Target: a gamma-glutamylcyclotransferase family protein from Desulfobulbaceae, possibly a single domain of it.

Target sequence: MHYLVFVYGTLKKGFSNHRLLTGAEFVGAAQTLEKFAMYYSTGTPIVLKEEAVSPIFGELYRVDEKILAALDSLEGHPDWYRREQVDISVDDGGQGKRLETAWLYFSLDKRGMLVPSGKFLSEVEPQW

Starting nanobody, numbered sequentially along the chain shown: QVQLQESGGGLVQPGGSLRLSCSASGSEFEILFAGWYRQALGKQRELVANITPDGRTRYIDSVKGRFTISRDNAKNMVYLQMNSLKPEDTAVYFCNALVQNRVNLDDINLYWGQGTQVTVSS

Modelled complex:
Amino acid sequence: MHYLVFVYGTLKKGFSNHRLLTGAEFVGAAQTLEKFAMYYSTGTPIVLKEEAVSPIFGELYRVDEKILAALDSLEGHPDWYRREQVDISVDDGGQGKRLETAWLYFSLDKRGMLVPSGKFLSEVEPQW
Amino acid sequence: QVQLQESGGGLVQPGGSLRLSCSASGSEFEILFAGWYRQALGKQRELVANITPDGRTRYIDSVKGRFTISRDNAKNMVYLQMNSLKPEDTAVYFCNALVQNRVNLDDINLYWGQGTQVTVSS
């Protein structure tokens, strides 16, 4: 059984936790249709469901049950982060954008500084 | 094939300390991240602390300042130092770790240890 997971932080390609997605299929660059709020602290972003600031930009992966369990452990789901289904626009190469529903890990705690763009670009903490 | 070996549990008086250890058997295996869970009698298992591949740590509020999770990548070990122990810390503690085979990078799986009992009682 396979699951679609939208990642916006350190799980992205080229970022520090990407190895947790070993064996997953990269589907494409993606963004949320609904607006949320991204915050950044100490090398890691979080997304809050209840604040509407921007689409969240990231990557869509197809994962199996083993990888999903590992992501749940990393994120402390459901106690620290809670994953929920959200609508995603994905660009999977040459066919234009399409809509998918995917899991997104929302933080239950607000921390750090607002990232108005909804784009996490670097693990080095930006000066705001 | 991979086994997580836990050690360091036991009986201790309130205010005492214990250090739990977790290792993956076999030199070809690498712990990518790990967490310590606990399950008290009659309760659901809860995540207590975890440590990410890049060394960031997180804790539940009830153990902050008392417990420290750490790792030694050279020894392929994860530790939970538990100080100022309280009776409510009494539980079976489980190591949970994502382990990758260095020889076959597609061999990556989540494992659980068998658990180690921690009892805090006078």

All structures and outcomes here came from computational prediction, not measurement, and real binding may differ.

## Round 1: R58F

Predicted binding strength for R58F was lower than for the starting design. In the binder's CDR2, R58 had packed against the target's W80 and Y81. With phenylalanine there, the complex could not be placed reliably, so the new contacts were unknown. A ring might seem a natural partner for aromatic neighbours, but arginine also offers flexibility, charge and hydrogen bond donors, which may have mattered with the target's E75 nearby. The starting sequence remained the working design.

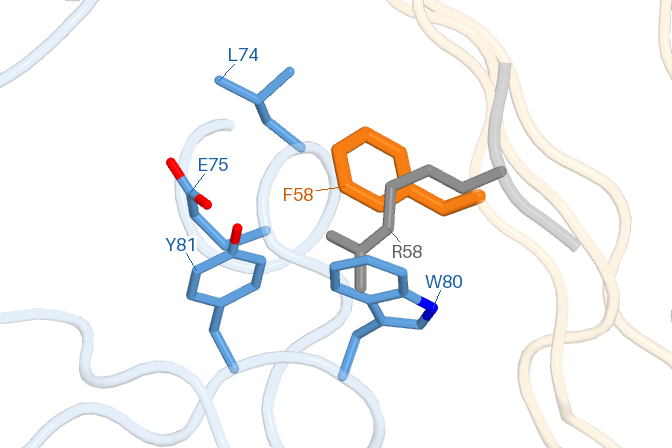
R58F beside the target's L74, E75, W80 and Y81, with the old side chain in gray, the new one in orange and target residues in blue. Each close-up shows one of several predicted models, with close polar atoms joined by dashes; the text goes by what most predictions agree on, which may be fewer bonds.

## Round 2: N109G

With N109G, modelled binding deteriorated relative to the working design. N109, in CDR3, had formed a hydrogen bond with K66 on a target helix, and the variant gave no dependable binding geometry. Glycine has no side chain to accept a bond from lysine, and it also frees the backbone, so either the missing bond or a floppier loop could have been responsible. The mutation was dropped.

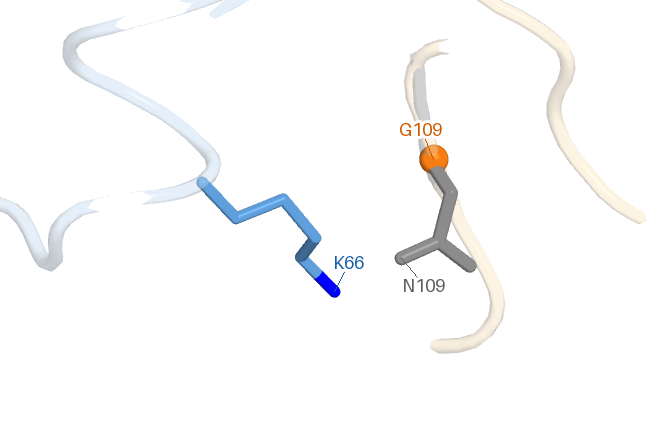
N109G near the target's K66.

## Round 3: L98M

The predicted grip of the L98M variant neither tightened nor loosened. L98, in CDR3, had rested on the target's helical residues L20 and A70, while methionine kept only A70. Elsewhere, the binder's L32 picked up packing on L20, and its R58 lost contact with the target's Y81. One flexible hydrophobic side chain appeared to be an adequate substitute for leucine here, perhaps because L32 covered the surface it left. L98 stayed.

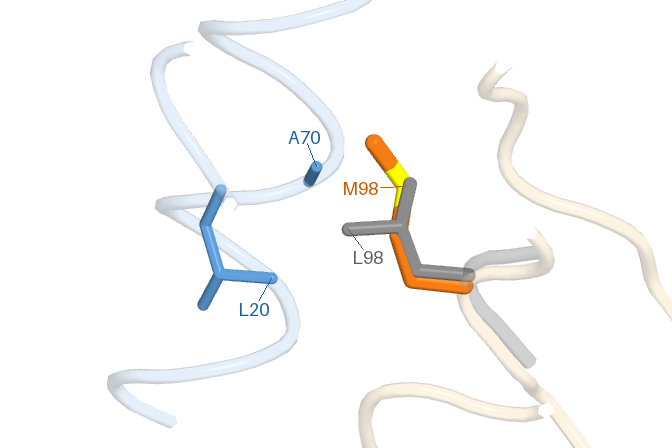
L98M with the target's L20 and A70.

## Round 4: L105I

Computed binding strength for L105I was about level with the working design. Leucine at this CDR3 position only grazed the target's T22, and isoleucine did the same. Further off, the binder's R58 gained a hydrogen bond to the backbone of target L74 and gave up its packing on Y81. Moving a branch in a side chain with so little contact probably left the interface much as it was. The mutation was not kept.

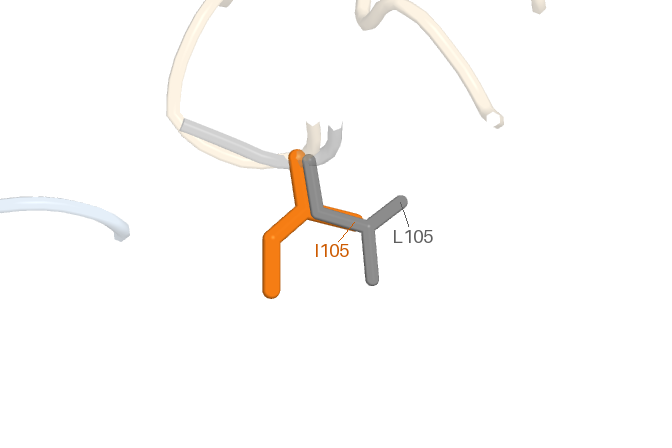
L105I, with no target residue close enough to be drawn.

## Round 5: D54Q+Y59V+L98R

D54Q+Y59V+L98R weakened predicted binding. In CDR2, D54 had packed on and hydrogen bonded to the target's S16, though it lay near the like-charged E123, and Y59 had just brushed the target's W80. In CDR3, L98 had covered target L20 and A70.

The variant's position on the target was too uncertain to read contacts from. Placing a charged arginine against a hydrophobic patch was a plausible cost, as was disturbing the bond to S16, but the effects could not be separated. None of the mutations was retained.

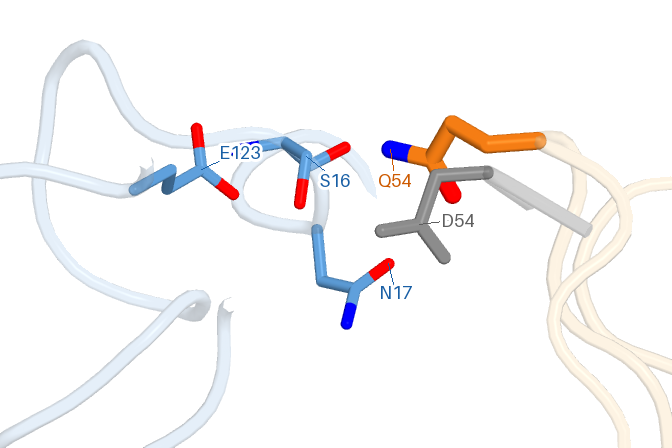
D54Q near the target's S16, N17 and E123, with the variant laid onto the earlier design's pose.

## Round 6: I108M

The modelled grip of the I108M variant tightened. I108, in CDR3, had packed on the target's T22; methionine kept that contact and also reached L20. Its longer, unbranched side chain probably extended to hydrophobic surface that isoleucine could not cover. The gain came even though the binder's framework residue Y37 lost its hydrogen bond to target S73. I108M entered the working design.

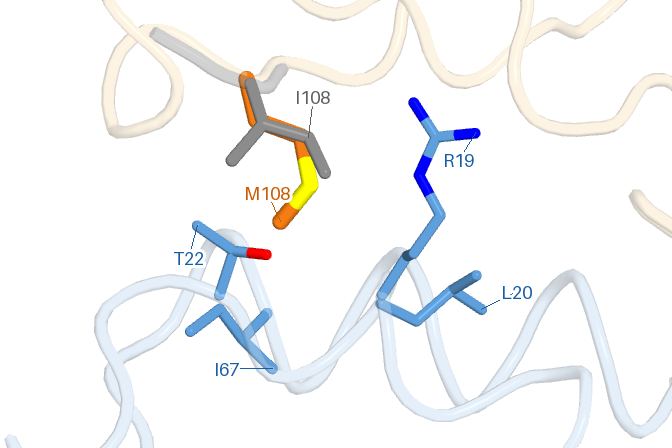
I108M among the target's R19, L20, T22 and I67.

## Round 7: N109G

Expected binding strength for N109G, now made alongside M108, was lower than for the working design. The binder's N109 had still been hydrogen bonded to the target's K66, and glycine again left the complex without a trustworthy arrangement. The added packing next door did not rescue the mutation, which suggested that the asparagine's bond or its restraint on the loop still counted. N109 was kept.

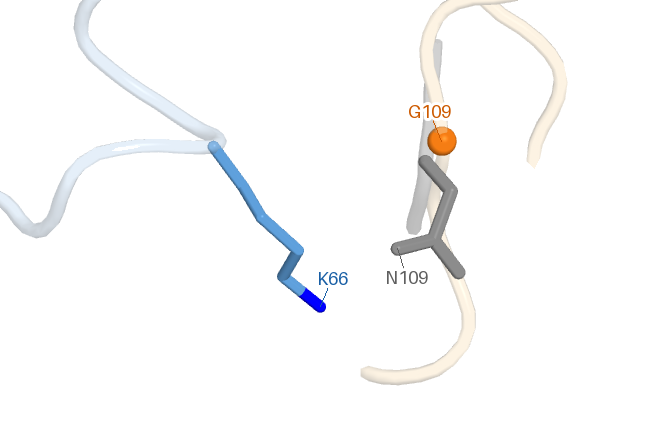
N109G in the M108 background, with the target's K66.

## Round 8: Y59M

Under Y59M, predicted binding held steady. Tyrosine at this CDR2 position had made only glancing contact with the target's W80, as did the methionine that replaced it. The ring and hydroxyl thus seemed to contribute little to the interface, despite sitting next to the closely engaged R58 in the binder's sequence. The working design was unchanged.

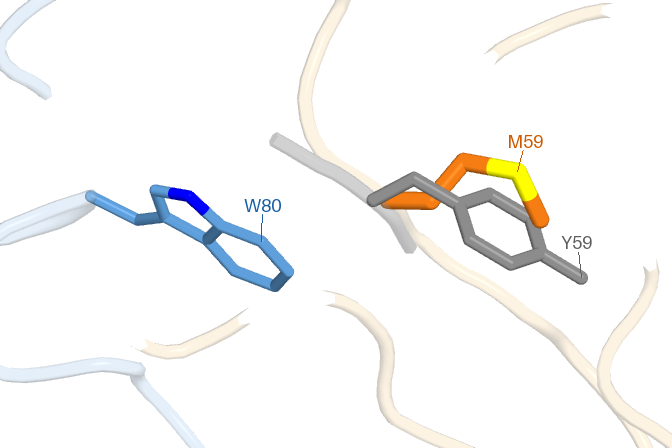
Y59M near the target's W80.

## Round 9: L32F+T52G+R58K

The computed grip of the L32F+T52G+R58K variant loosened sharply. In the working design, CDR1 residue L32 lay at the fringe of the target's R19, and CDR2 residue T52 lightly touched target N17 and L74. The binder's R58 packed on target W80, close to the like-charged R111.

No reliable complex emerged for the variant. Phenylalanine added bulk, glycine may have loosened CDR2, and lysine kept the charge while losing arginine's flat guanidinium group, which suits contact with tryptophan. Any of these could have contributed, and all were discarded.

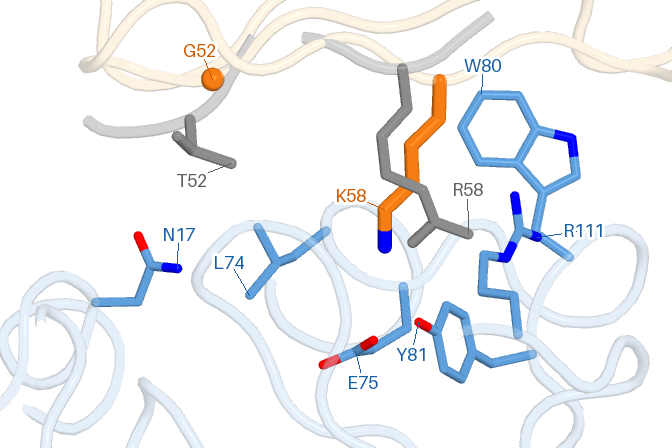
R58K+T52G with the target's N17, L74, E75, W80, Y81 and R111.

## Round 10: D54L

Predicted binding strength for D54L fell below that of the working design. The binder's D54 had hydrogen bonded to and packed against S16 in a target loop, with the target's acidic E123 nearby. Leucine removed that possible repulsion but could not form the bond, and its contacts could not be established with confidence. A short polar side chain seemed better suited to this polar spot than a hydrophobic one. D54 stayed.

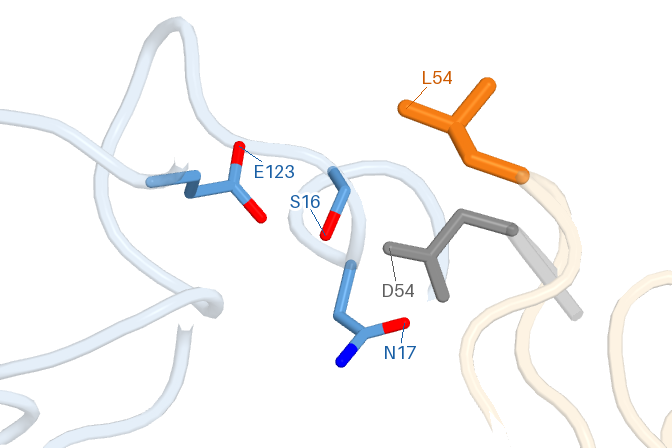
D54L beside the target's S16, N17 and E123.

## Round 11: L105P

L105P left modelled binding essentially unchanged. Like leucine before it, proline at this CDR3 position only skimmed the target's T22. Together with the isoleucine result, this suggested a peripheral site that accepted a different shape and even a constrained backbone. The working design kept L105.

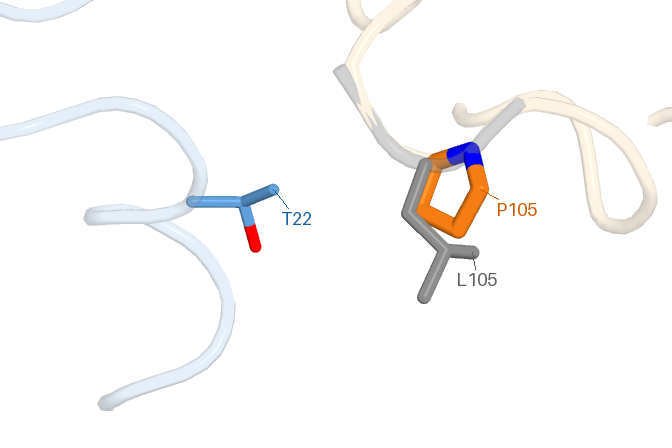
L105P near the target's T22.

## Round 12: F33Y

The expected grip of the F33Y variant loosened greatly. F33, in CDR1, had nestled among the target's L20, A70, S73 and L74, a largely hydrophobic patch formed by helices. With tyrosine, no convincing placement of the binder was found. The only addition was a hydroxyl, so the likely reading was that this snug site had no room for it or no partner to repay burying it. F33 was retained.

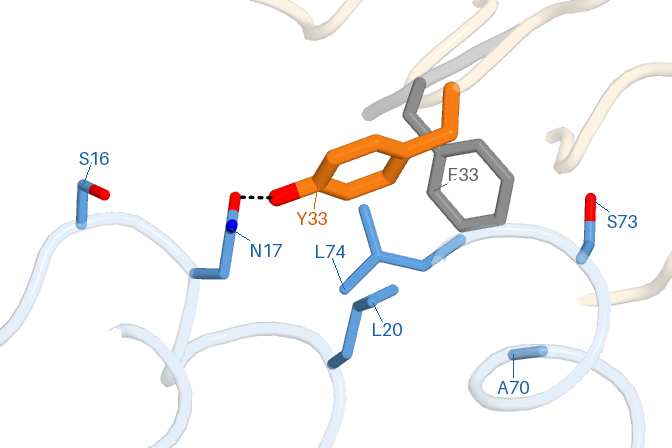
F33Y surrounded by the target's S16, N17, L20, A70, S73 and L74.

## Round 13: P53L+R56Y+L98F

Predicted binding strength for P53L+R56Y+L98F was far higher than for the working design. In CDR2, P53 had grazed the target's S16, N17 and L20, whereas leucine lightly touched R19. Also in CDR2, R56 had packed on target G43 and T44 and formed a salt bridge with E123; tyrosine kept only the T44 packing. In CDR3, F98 covered the same target residues as L98, namely L20 and A70.

The surrounding interface shifted too. The binder's L32 gained packing on target L20, Y37 recovered its hydrogen bond to target S73, and R58 formed a salt bridge with target E75 and was no longer close to R111. Meanwhile, the binder's D54 lost its bond to S16, and M108 lost contact with L20.

The larger ring at 98 may have filled the hydrophobic patch more fully, and replacing proline may have let CDR2 settle differently. The contacts did not clearly account for the size of the gain, and no mutation could be credited alone. All three joined the working design.

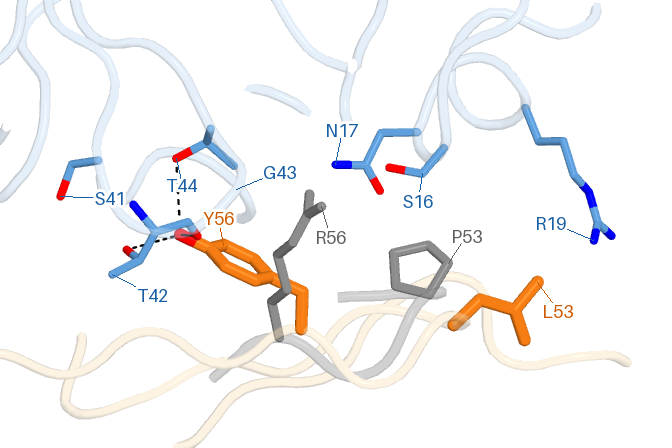
R56Y+P53L with the target's S16, N17, R19, S41, T42, G43 and T44.

## Round 14: D106L

With D106L, computed binding improved over the working design. D106, in CDR3, had hardly engaged the target's T22 and G23, while leucine packed on T22. The binder's L53 also came to pack on target R19, and its framework residue D61 was no longer near the like-charged target D109. Leucine probably suited the methyl group of T22 better than a carboxylate, which prefers to remain hydrated. D106L was carried forward.

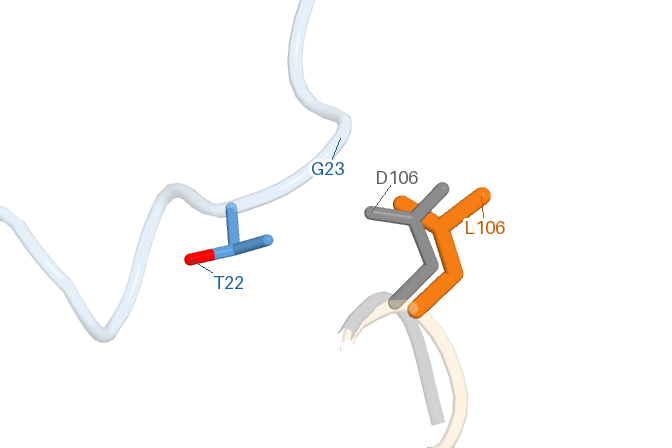
D106L beside the target's T22 and G23.

## Round 15: Q100L

The predicted grip of the Q100L variant loosened markedly. Q100, in CDR3, had hydrogen bonded to the target's R19, and leucine made only faint contact with it. The binder's L32 also lost its packing on R19, and M108 lost a contact it had by then made with target I67. The glutamine amide may have held R19 in place and steadied the neighbouring packing, a role that a hydrocarbon of similar size could not fill. Q100 stayed.

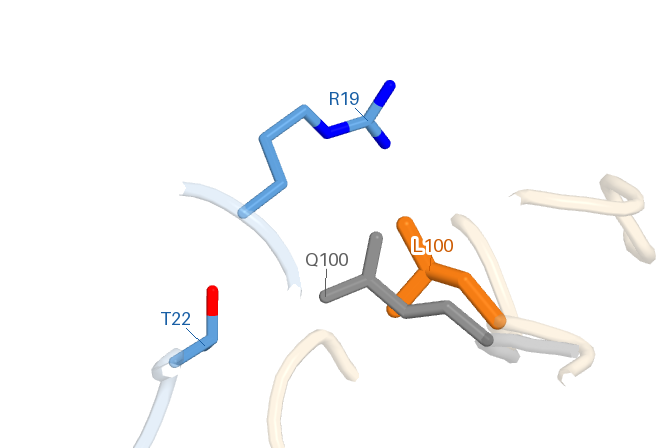
Q100L near the target's R19 and T22.

## Round 16: F33I+R58W+L106E

Modelled binding strength for F33I+R58W+L106E was far lower than for the working design. The binder's F33 had packed among target L20, A70, S73 and L74, and its L106 on target T22. Its R58 had combined packing on target W80 with a salt bridge to E75 and a hydrogen bond to the L74 backbone.

The variant could not be positioned with confidence. Isoleucine offered less surface than the ring, tryptophan could not form the salt bridge, and glutamate restored a negative charge where leucine had been favored. Each was a plausible cost, though their shares were unknown. The mutations were dropped.

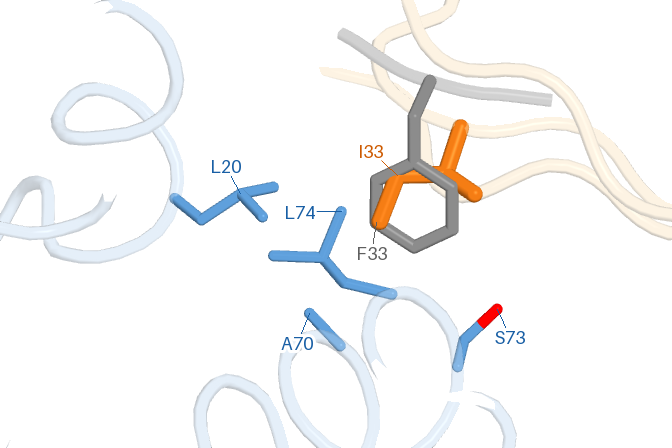
F33I with the target's L20, A70, S73 and L74.

## The final design

The best design overall carried P53L+R56Y+L98F+D106L+I108M. It was predicted to bind far better than the start, with a confidently modelled interface.

Final sequence: QVQLQESGGGLVQPGGSLRLSCSASGSEFEILFAGWYRQALGKQRELVANITLDGYTRYIDSVKGRFTISRDNAKNMVYLQMNSLKPEDTAVYFCNAFVQNRVNLLDMNLYWGQGTQVTVSS

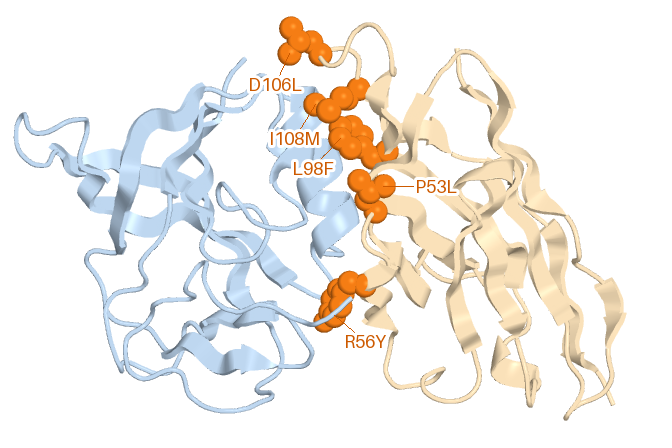
The whole final complex, with the target in pale blue, the binder in pale orange and the side chains that differ from the start as orange spheres.

## What the target wanted

The predictions favored hydrophobic cover over the target's L20, A70 and L74, supplied by the binder's F33 and F98 with help from L32. Position 33 did not tolerate even an added hydroxyl. Position 98 accepted leucine or methionine, and its phenylalanine arrived as part of a group with L53 and Y56, which finally packed on target R19 and T44. Around the target's T22 and I67, leucine at binder position 106 and methionine at 108 each improved predicted binding.

Polar partners were favored around this core. The target's R19 took a hydrogen bond from the binder's Q100 and a salt bridge from E30. Target S16 paired with binder D54, its bond present again in the final model, and target S73 with Y37 and N96. Arginine at binder position 58 served the target's E75, L74 backbone and W80 together, while L47, N50 and I60 also packed on W80. Asparagine at binder position 109 was preferred to glycine, although its bond to target K66 was absent from the final model.

The predictions argued against hydrophobic replacements for the binder's D54, R58 and Q100, against glycine at 109, and against tyrosine at 33. Single mutations at the peripheral positions 59 and 105 made little difference.